Reading a minibinder interface against a bacterial DUF1795 protein

The starting design is a helical minibinder of 66 residues that lays its first helix across the strands of a bacterial DUF1795 domain-containing protein, with its third and fourth helices touching the edges of the site.

Target sequence: MSKSYEGDGLQFQYPTSWTLEREENENGWGITIQSPGTAFVLIVCDQDMPDSEELADATLQALKNDYPGLEFDPVIEDLCGQPSVGHNIQFFSLDLGNSCKTRCVYSQEGTILILSQVSDLEIEKYGPAMQALSSSLKIDDE

Starting binder sequence: SPFAAFILRNLFYRILRRIDGIESEEEIEEAAKENEELSKLVDYFRENDPEALSKGLRFVRSRRER

This is the structural model for those sequences.
């Protein structure tokens, strides 16, 4: 069962068993959609409007500072009806492997980062819901 | 990047949730002494978002079923 988020120029669907929390600061906002486990999706709006590649690279560098052995592949794919840029990232945290996907797109309010993370133990359980959320994502273009 | 704090806070909260027995800021600090990954995040937040530790405790507490 799913429910919808509408706000901030966004629309997406997420499972009813997951929780959503929104917060803001002076540079934009972030929405965390948390699974019952440790998997989560983060949607961040940077209202300074960096280029999508700059935001994606800054995100990768922030992860590298804490996880210098991480592995990554650059990705370009369509998301929200437009090209997105980002990375597929693999790293270990507390001896558990994690997959992290980052994708950056533009919106009228700012540059949007979508980050999804799931551990190797949870990927079969929560991966499909994370993909469904991403596929349901729409950004207002007005 | 000003949004790095959002990303790192979310990683930090998930690490805290995975460590048994975290119920206070002192316990976070003690865990960090034996975990380089956690120590780096704690050091980052002391400089950049001092309330992240208390926010992390609230996150962990809200996600427990007991």
């Amino acid at each position: 069962m799913s429910k919808s988020y509408e706000g901030d120029g966004l629309q997406f669907q997420y499972p009813t068993s997951w929780t959503l929390e929104r917060e803001e600061n002076e540079n934009g906002w972030g929405i965390t959609i948390q699974s019952p486990g440790t998997a989560f999706v983060l949607i961040v709006c940077d209202q300074d409007m960096p280029d999508s590649e700059e935001l994606a690279d800054a995100t990768l560098q922030a992860l590298k500072n804490d996880y210098p052995g991480l592995e990554f592949d650059p990705v370009i794919e369509d998301l929200c009806g437009q090209p997105s840029v980002g990375h597929n990232i693999q790293f270990f945290s507390l001896d558990l492997g994690n997959s992290c996907k980052t994708r950056c797109v533009y919106s009228q309010e700012g540059t949007i980062l979508i980050l999804s993370q799931v551990s190797d133990l949870e990927i079969e359980k929560y991966g499909p819901a994370m993909q469904a959320l991403s596929s349901s994502l729409k950004i207002d273009d007005e | 990047s000003p949004f790095a704090a959002f990303i790192l806070r979310n990683l930090f909260y998930r690490i805290l949730r995975r460590i048994d027995g975290i119920e206070s800021e002192e316990e976070i600090e003690e865990a960090a002494k034996e975990n380089e990954e956690l120590s780096k995040l704690v050091d980052y937040f002391r400089e950049n978002d001092p309330e992240a530790l208390s926010k992390g405790l609230r996150f962990v507490r809200s996600r427990r079923e007991r």

Along the binder's first helix, Phe3, Phe6, Ile7 and Leu11 cover a largely nonpolar surface that includes target Val44, Leu63 and Leu113. Binder Arg9 pairs with target Glu23, while binder Glu37 hydrogen bonds to target Tyr67 and Ser93. All structures and outcomes here are computed predictions, and none has been confirmed by experiment.

The first mutant is Pro2Ser, at the start of helix 1, where the proline rests against target Asn27. The predicted interface is plausibly as stable as before, and the starting design remains the running best. Serine only grazes target Asn25 and Asn27, which suggests that the proline contact contributes little.

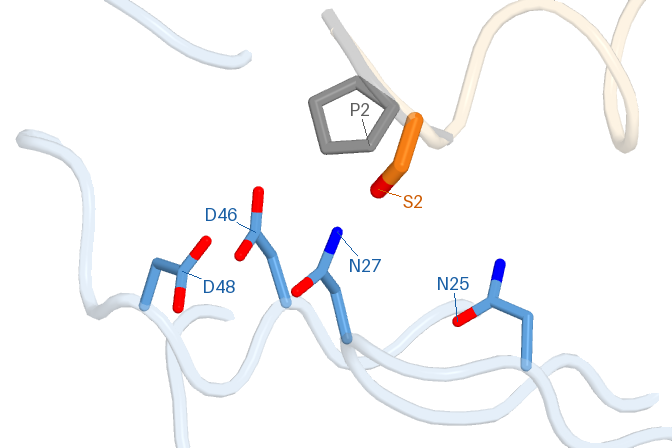
Pro2Ser near target Asn25 and Asn27, with the old side chain gray, the new one orange and target residues blue. Dashes in these pictures mark polar contacts in a single prediction; a bond that most other predictions lack is treated as absent in the text.

Asn35Asp changes a binder loop residue that brushes target Leu94. Predicted binding is reduced, so asparagine stays. The mutant cannot be placed on the target with confidence, leaving no reliable contacts to explain the loss.

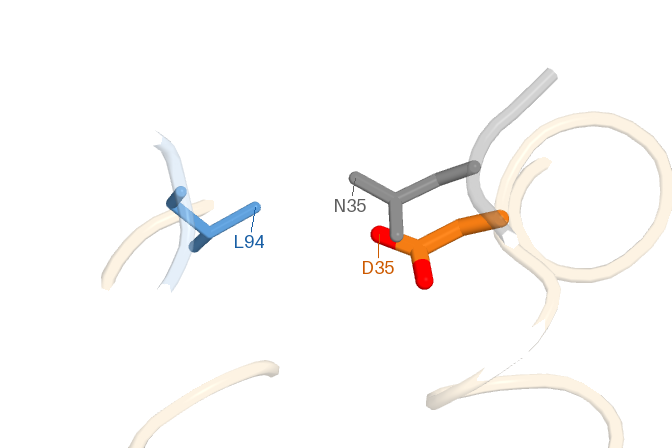
Asn35Asp beside target Leu94.

Ala4Ile enlarges a helix 1 residue that just reaches target Ala62. The calculations indicate that it favors complex formation, and it is carried forward. Isoleucine sits against Ala58 and Ala62 on a target helix, probably filling nonpolar space that a methyl group leaves open.

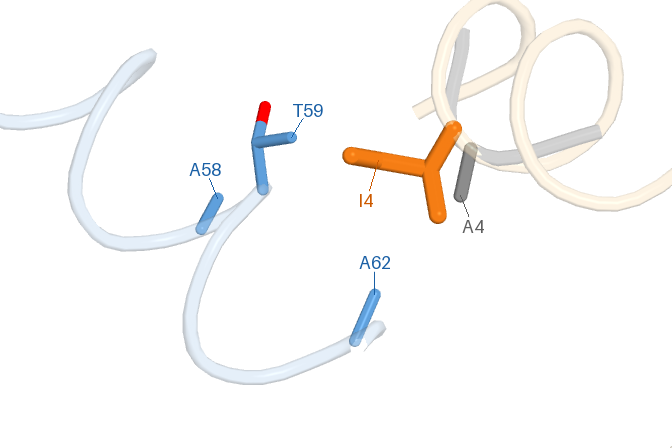
Ala4Ile with target Ala58, Thr59 and Ala62.

Arg14Asn shortens a helix 1 side chain that hydrogen bonds to target Gln34 and lies against Phe40. Predicted affinity rises, making this the running best. Asparagine keeps both contacts and adds target Thr38, while binder Asn10 settles against Phe40. A compact amide may do the same job with less flexibility to lose on binding.

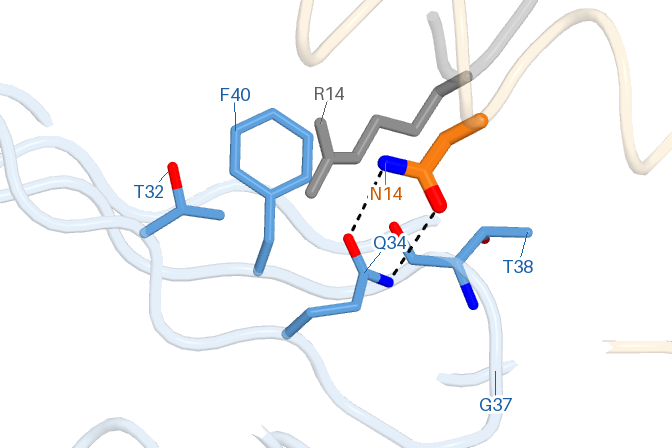
Arg14Asn among target Gln34, Thr38 and Phe40.

Phe6Tyr and Phe59Val come together. Binder Phe6 covers target Glu23, Gly30, Leu42 and Val44, and Phe59 in helix 4 leans on target Gln34. The mutant is predicted to underperform the running best by a wide margin and is dropped. Tyrosine keeps the same neighbors, but valine has no stable target contact, and binder Asn10 loses its hydrogen bond to target Thr32. Either a poorly accommodated hydroxyl or the missing ring at 59 could be responsible.

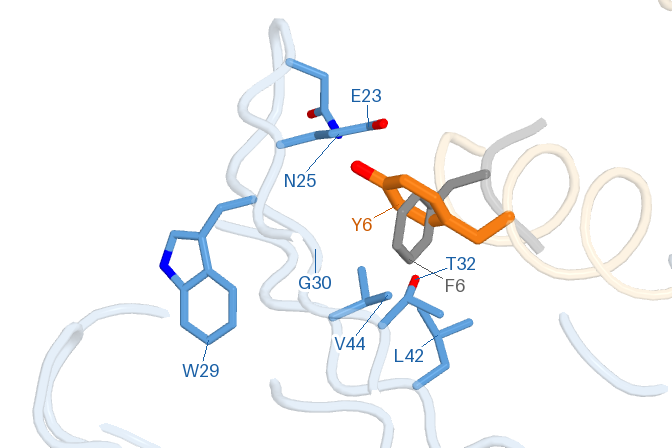
Phe6Tyr with target Glu23, Gly30, Leu42 and Val44.

Arg17Tyr and Arg63Ile replace a helix 1 arginine that hydrogen bonds to the backbone of target Pro36 and Gly37, and a helix 4 arginine that bonds to target Thr19. This variant is modelled as a severely compromised binder, so neither is kept. Tyrosine lies against target Gly37 and Thr38, isoleucine meets Pro36, and binder Asn14 lets go of target Gln34 and Phe40. The lost hydrogen bonds may outweigh the new packing, though the two effects cannot be separated.

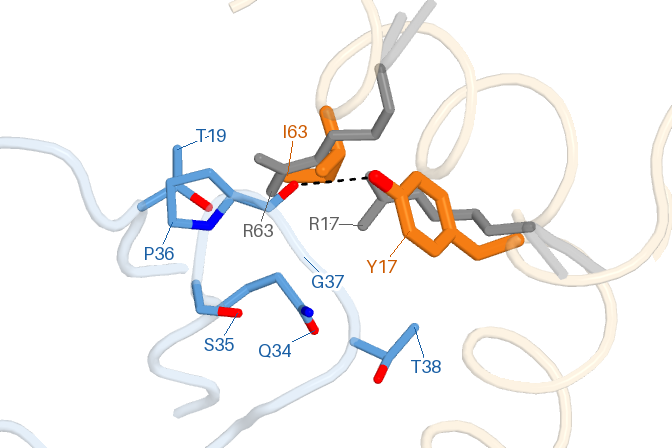
Arg17Tyr and Arg63Ile around target Thr19, Pro36, Gly37 and Thr38.

Leu8Lys puts a charge on helix 1 where leucine lightly touches target Asp66. The predicted interface is plausibly far less stable, and leucine stays. Lysine does form a salt bridge with Asp66, but that may not repay the cost of stripping water from the charges and losing leucine's nonpolar bulk. Binder Asn14 also trades its bond to target Gln34 for one to the Thr38 backbone.

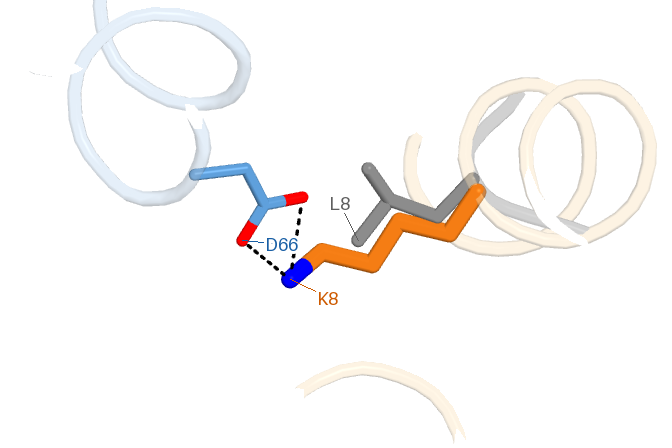
Leu8Lys beside target Asp66.

Arg63Lys keeps the positive charge on the helix 4 residue that bonds to target Thr19. Computed binding is reduced, and the substitution is discarded. Lysine only skims target Ser35 and Pro36, while binder Asn10 and Asn14 lose their bonds to target Thr32 and Gln34. Hydrogen bonding geometry seems to matter more here than charge alone.

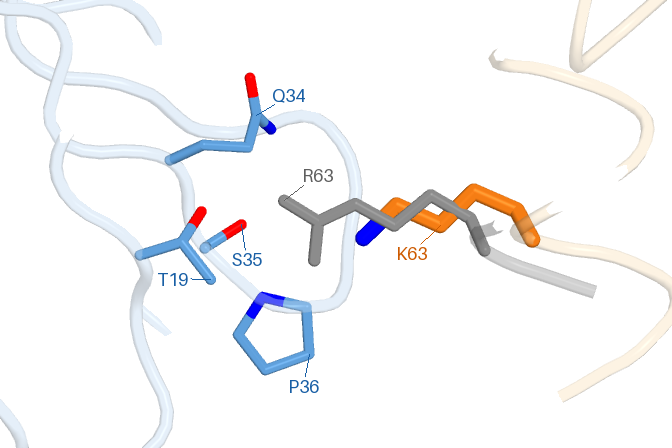
Arg63Lys near target Thr19, Ser35 and Pro36.

Leu11Ile and Arg63Gln alter a helix 1 leucine now resting on target Gln117 and the arginine bonded to target Thr19. The calculations indicate that the pair favors complex formation, and both are carried forward. Each new side chain makes only glancing contact, but binder Arg66 now bonds to the backbone of target Ser17 and Ser35 and lies against Pro36. Engagement of the binder's tail may explain the gain, which cannot be assigned to either substitution alone.

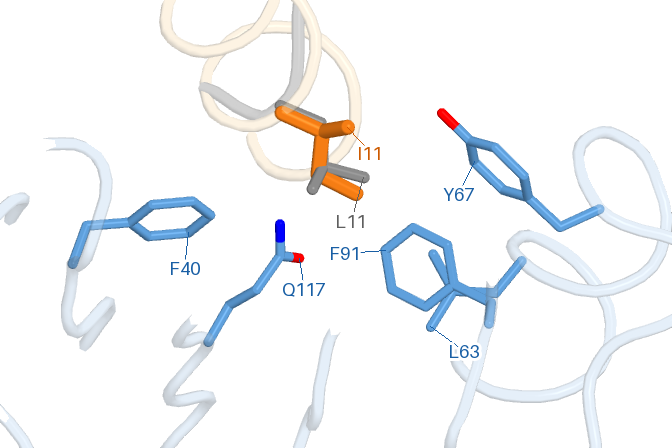
Leu11Ile among target Phe40, Leu63, Tyr67 and Gln117.

Ser1Met changes the binder's first residue, which has no persistent target contact. Predicted affinity falls sharply, so serine stays. Methionine finds no partner either, and binder Phe3 moves away from target Asn25 and Asn27 toward Leu55. The helix tip may be displaced, although the contacts hardly explain so large a loss.

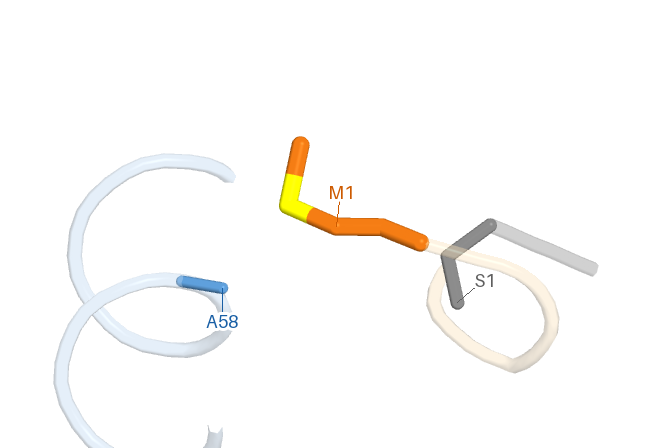
Ser1Met near target Ala58.

Ser62Ala removes a hydroxyl from a helix 4 position that sits clear of the target. In the prediction, the mutant appears to match the running best and is not adopted. Alanine also stays clear, and a new bond from binder Gln63 to the target Ser35 backbone brings no evident benefit.

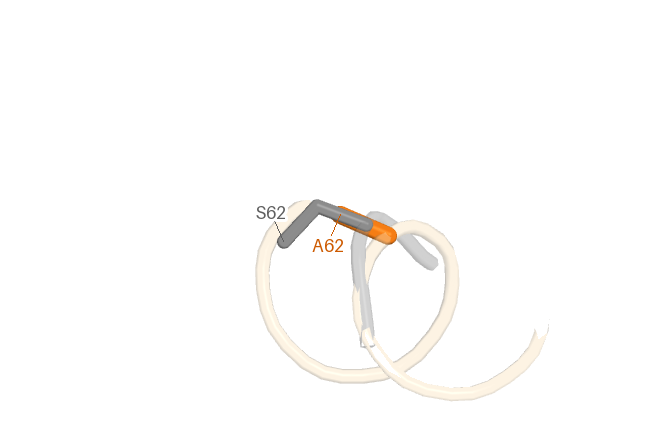
Ser62Ala, with no target residue close enough to draw.

Arg64Lys swaps another helix 4 residue without a regular target partner. The variant is modelled as equivalent to the running best, so arginine remains. Lysine likewise stays off the target, and the loss of binder Arg66's bond to the target Ser35 backbone seems tolerable.

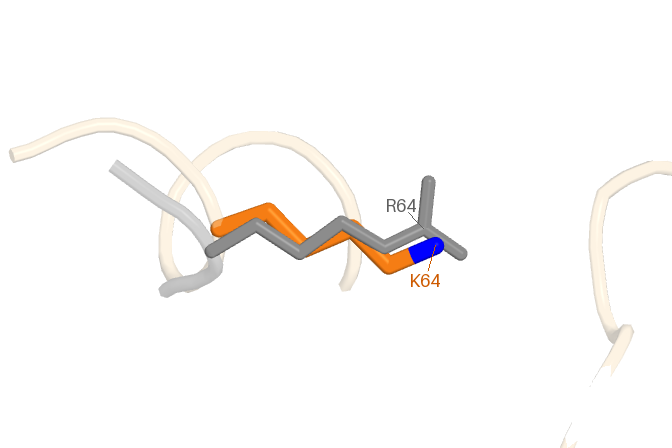
Arg64Lys, with no target residue within drawing distance.

Arg17Leu replaces the helix 1 arginine bonded to the backbone of target Pro36 and Gly37. The predicted interface is plausibly more stable, and this becomes the running best. Leucine rests on target Thr38, while binder Gln63 now touches target Gln34 and bonds to the backbone of Ser35 and Gly37. A moderately sized aliphatic residue may suit this loop by covering Thr38 and leaving the backbone available to glutamine.

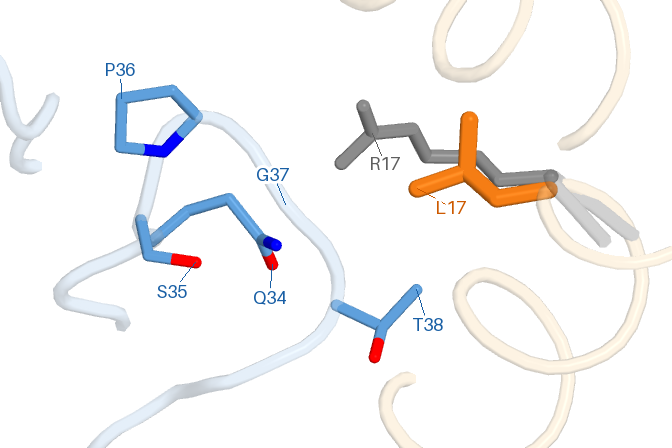
Arg17Leu beside target Pro36, Gly37 and Thr38.

Ile7Tyr introduces a ring where helix 1 meets Leu42 and Leu115 on the target's strands. Predicted binding is reduced, and isoleucine stays. Tyrosine reaches target Phe40, Leu63 and Leu115 and hydrogen bonds to Gln117, but binder Phe3 and Asn10 lose contact with target Val44 and Leu42, respectively. The extra bulk probably shifts the helix at its neighbors' expense.

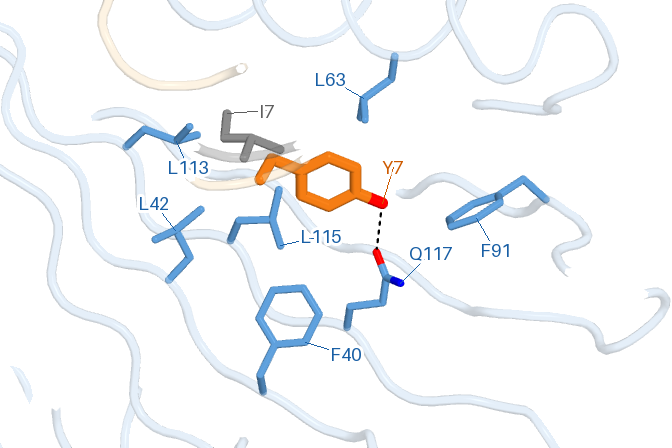
Ile7Tyr among target Phe40, Leu42, Leu63, Leu115 and Gln117.

Phe3Arg replaces a helix 1 ring lying on target Val44. The calculations indicate that it is neutral toward complex formation, so phenylalanine is retained. Arginine touches target Val44 and Leu55 and forms a salt bridge with Asp46. Its long carbon chain and the charge pair may together compensate for the ring.

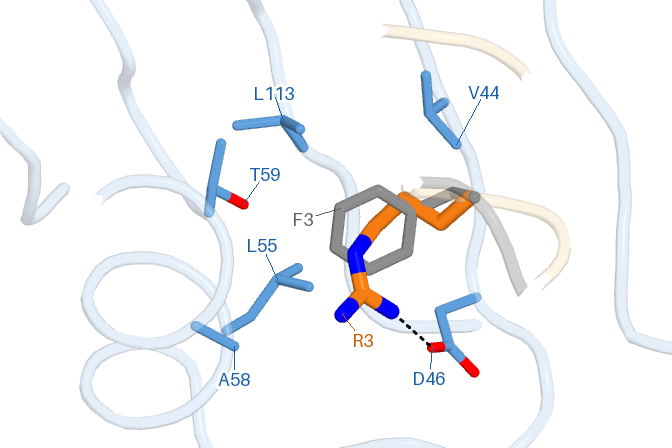
Phe3Arg with target Val44, Asp46 and Leu55.

Tyr13Arg, Ile15Ala and Asn35Ser arrive together. In binder helix 1, Tyr13 has no lasting target contact and Ile15 presses on target Leu94, which the loop residue Asn35 only brushes. Predicted affinity rises, and all three are kept. Arg13 forms a salt bridge with target Glu21, while binder Ala15 and Ser35 touch Leu94 lightly. The new charge pair is an attractive explanation, but no mutant isolates it.

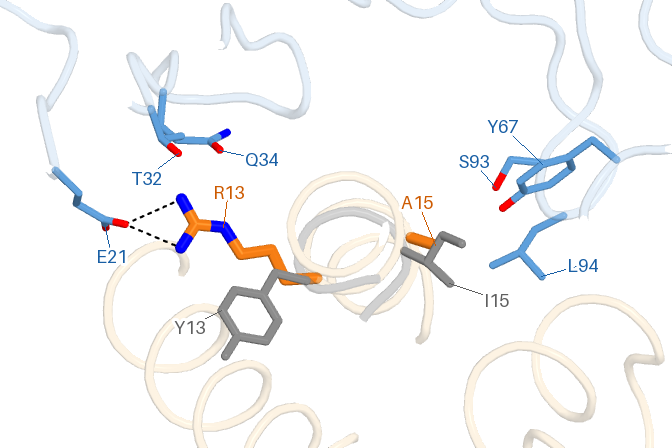
Ile15Ala and Tyr13Arg with target Glu21, Ser93 and Leu94.

Ile4Leu, Leu17His and Ile19Gly change binder residues that contact target Ala62, Thr38 and Leu94, respectively. The mutant is predicted to fall far short of the running best and is dropped. Leu4 spreads over target Ala58, Thr59 and Ala62, but the histidine and the loop glycine both lose hold of the target. Those missing nonpolar contacts, perhaps with a looser loop, are a likely cause, though the individual effects are unknown.

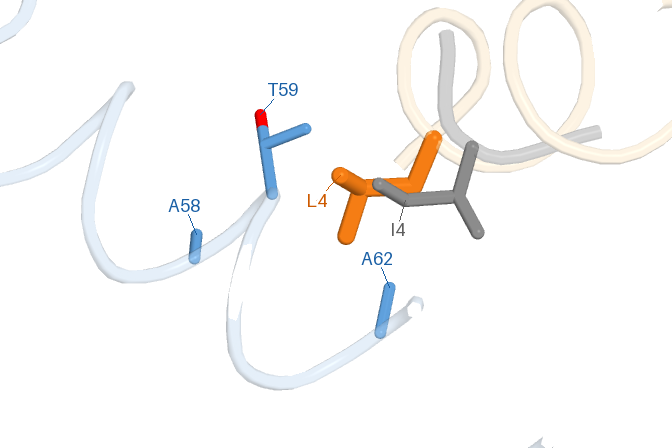
Ile4Leu with target Ala58, Thr59 and Ala62.

Leu17Lys returns a positive charge to the binder position resting on target Thr38. The variant is modelled as a much poorer binder, so leucine stays. Lysine bonds to the target Gly37 backbone but gives up the Thr38 packing, and binder Phe6, Ile7 and Leu8 lose contacts further along the helix. As with arginine, backbone bonding from here seems worth less than leucine's fit.

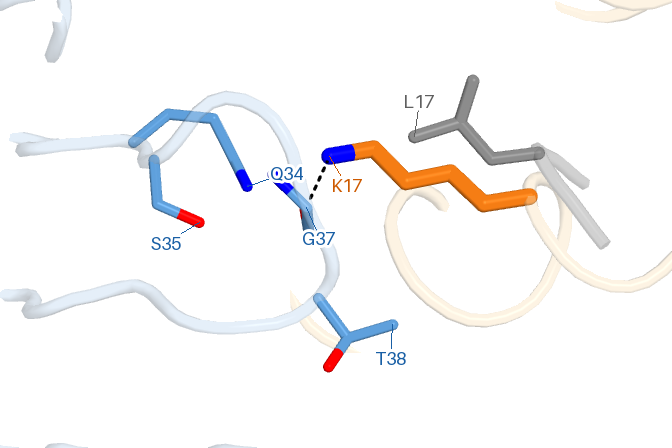
Leu17Lys near target Gly37 and Thr38.

The best design overall carries Ala4Ile, Leu11Ile, Tyr13Arg, Arg14Asn, Ile15Ala, Arg17Leu, Asn35Ser and Arg63Gln. It is predicted to bind far better than the starting design, and its interface is modelled with confidence.

Final binder sequence: SPFIAFILRNIFRNALLRIDGIESEEEIEEAAKESEELSKLVDYFRENDPEALSKGLRFVRSQRER

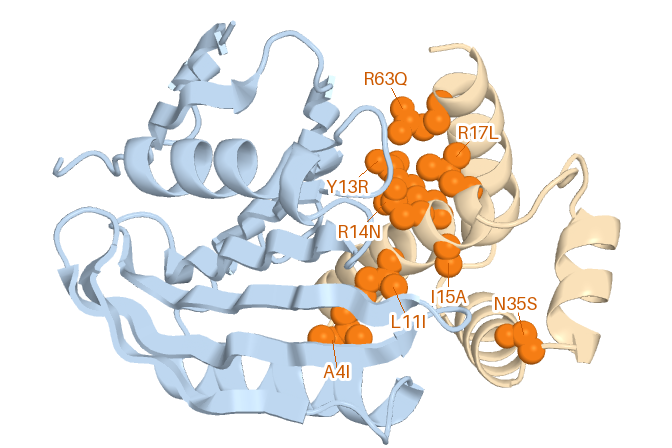
The whole final complex, with the target pale blue, the binder pale orange and side chains that differ from the start as orange spheres.

The predictions favor a binder whose first helix lays nonpolar side chains over the target's strands and adjoining helix. Binder Phe3 and Phe6 cover the area around target Val44, Ile7 fits against target Leu42 and Leu115, and Ile4 reaches target Ala62. Single substitutions support isoleucine over alanine at 4, a compact asparagine at 14 beside target Gln34, and leucine at 17 against target Thr38. Position 3 also accepts arginine, and the changes tried at 2, 62 and 64 matter little.

Around that core, the favored design pairs binder Arg9 and Arg13 with target Glu23 and Glu21, and binder Asn10 with target Thr32. Binder Gln63 and Arg66 bond to the backbone around target Ser35, binder Phe59 covers target Gln34, and binder Arg18, Ile19, Glu37 and Leu38 surround target Leu94. These roles rest on modelled contacts or combined substitutions, so they are less certain.

The predictions disfavor lysine at binder positions 8, 17 and 63, tyrosine at 7, methionine at 1 and, with no dependable structure to say why, aspartate at 35. They also suggest that an added salt bridge or hydrogen bond is a poor trade when it disturbs the packing of the first helix.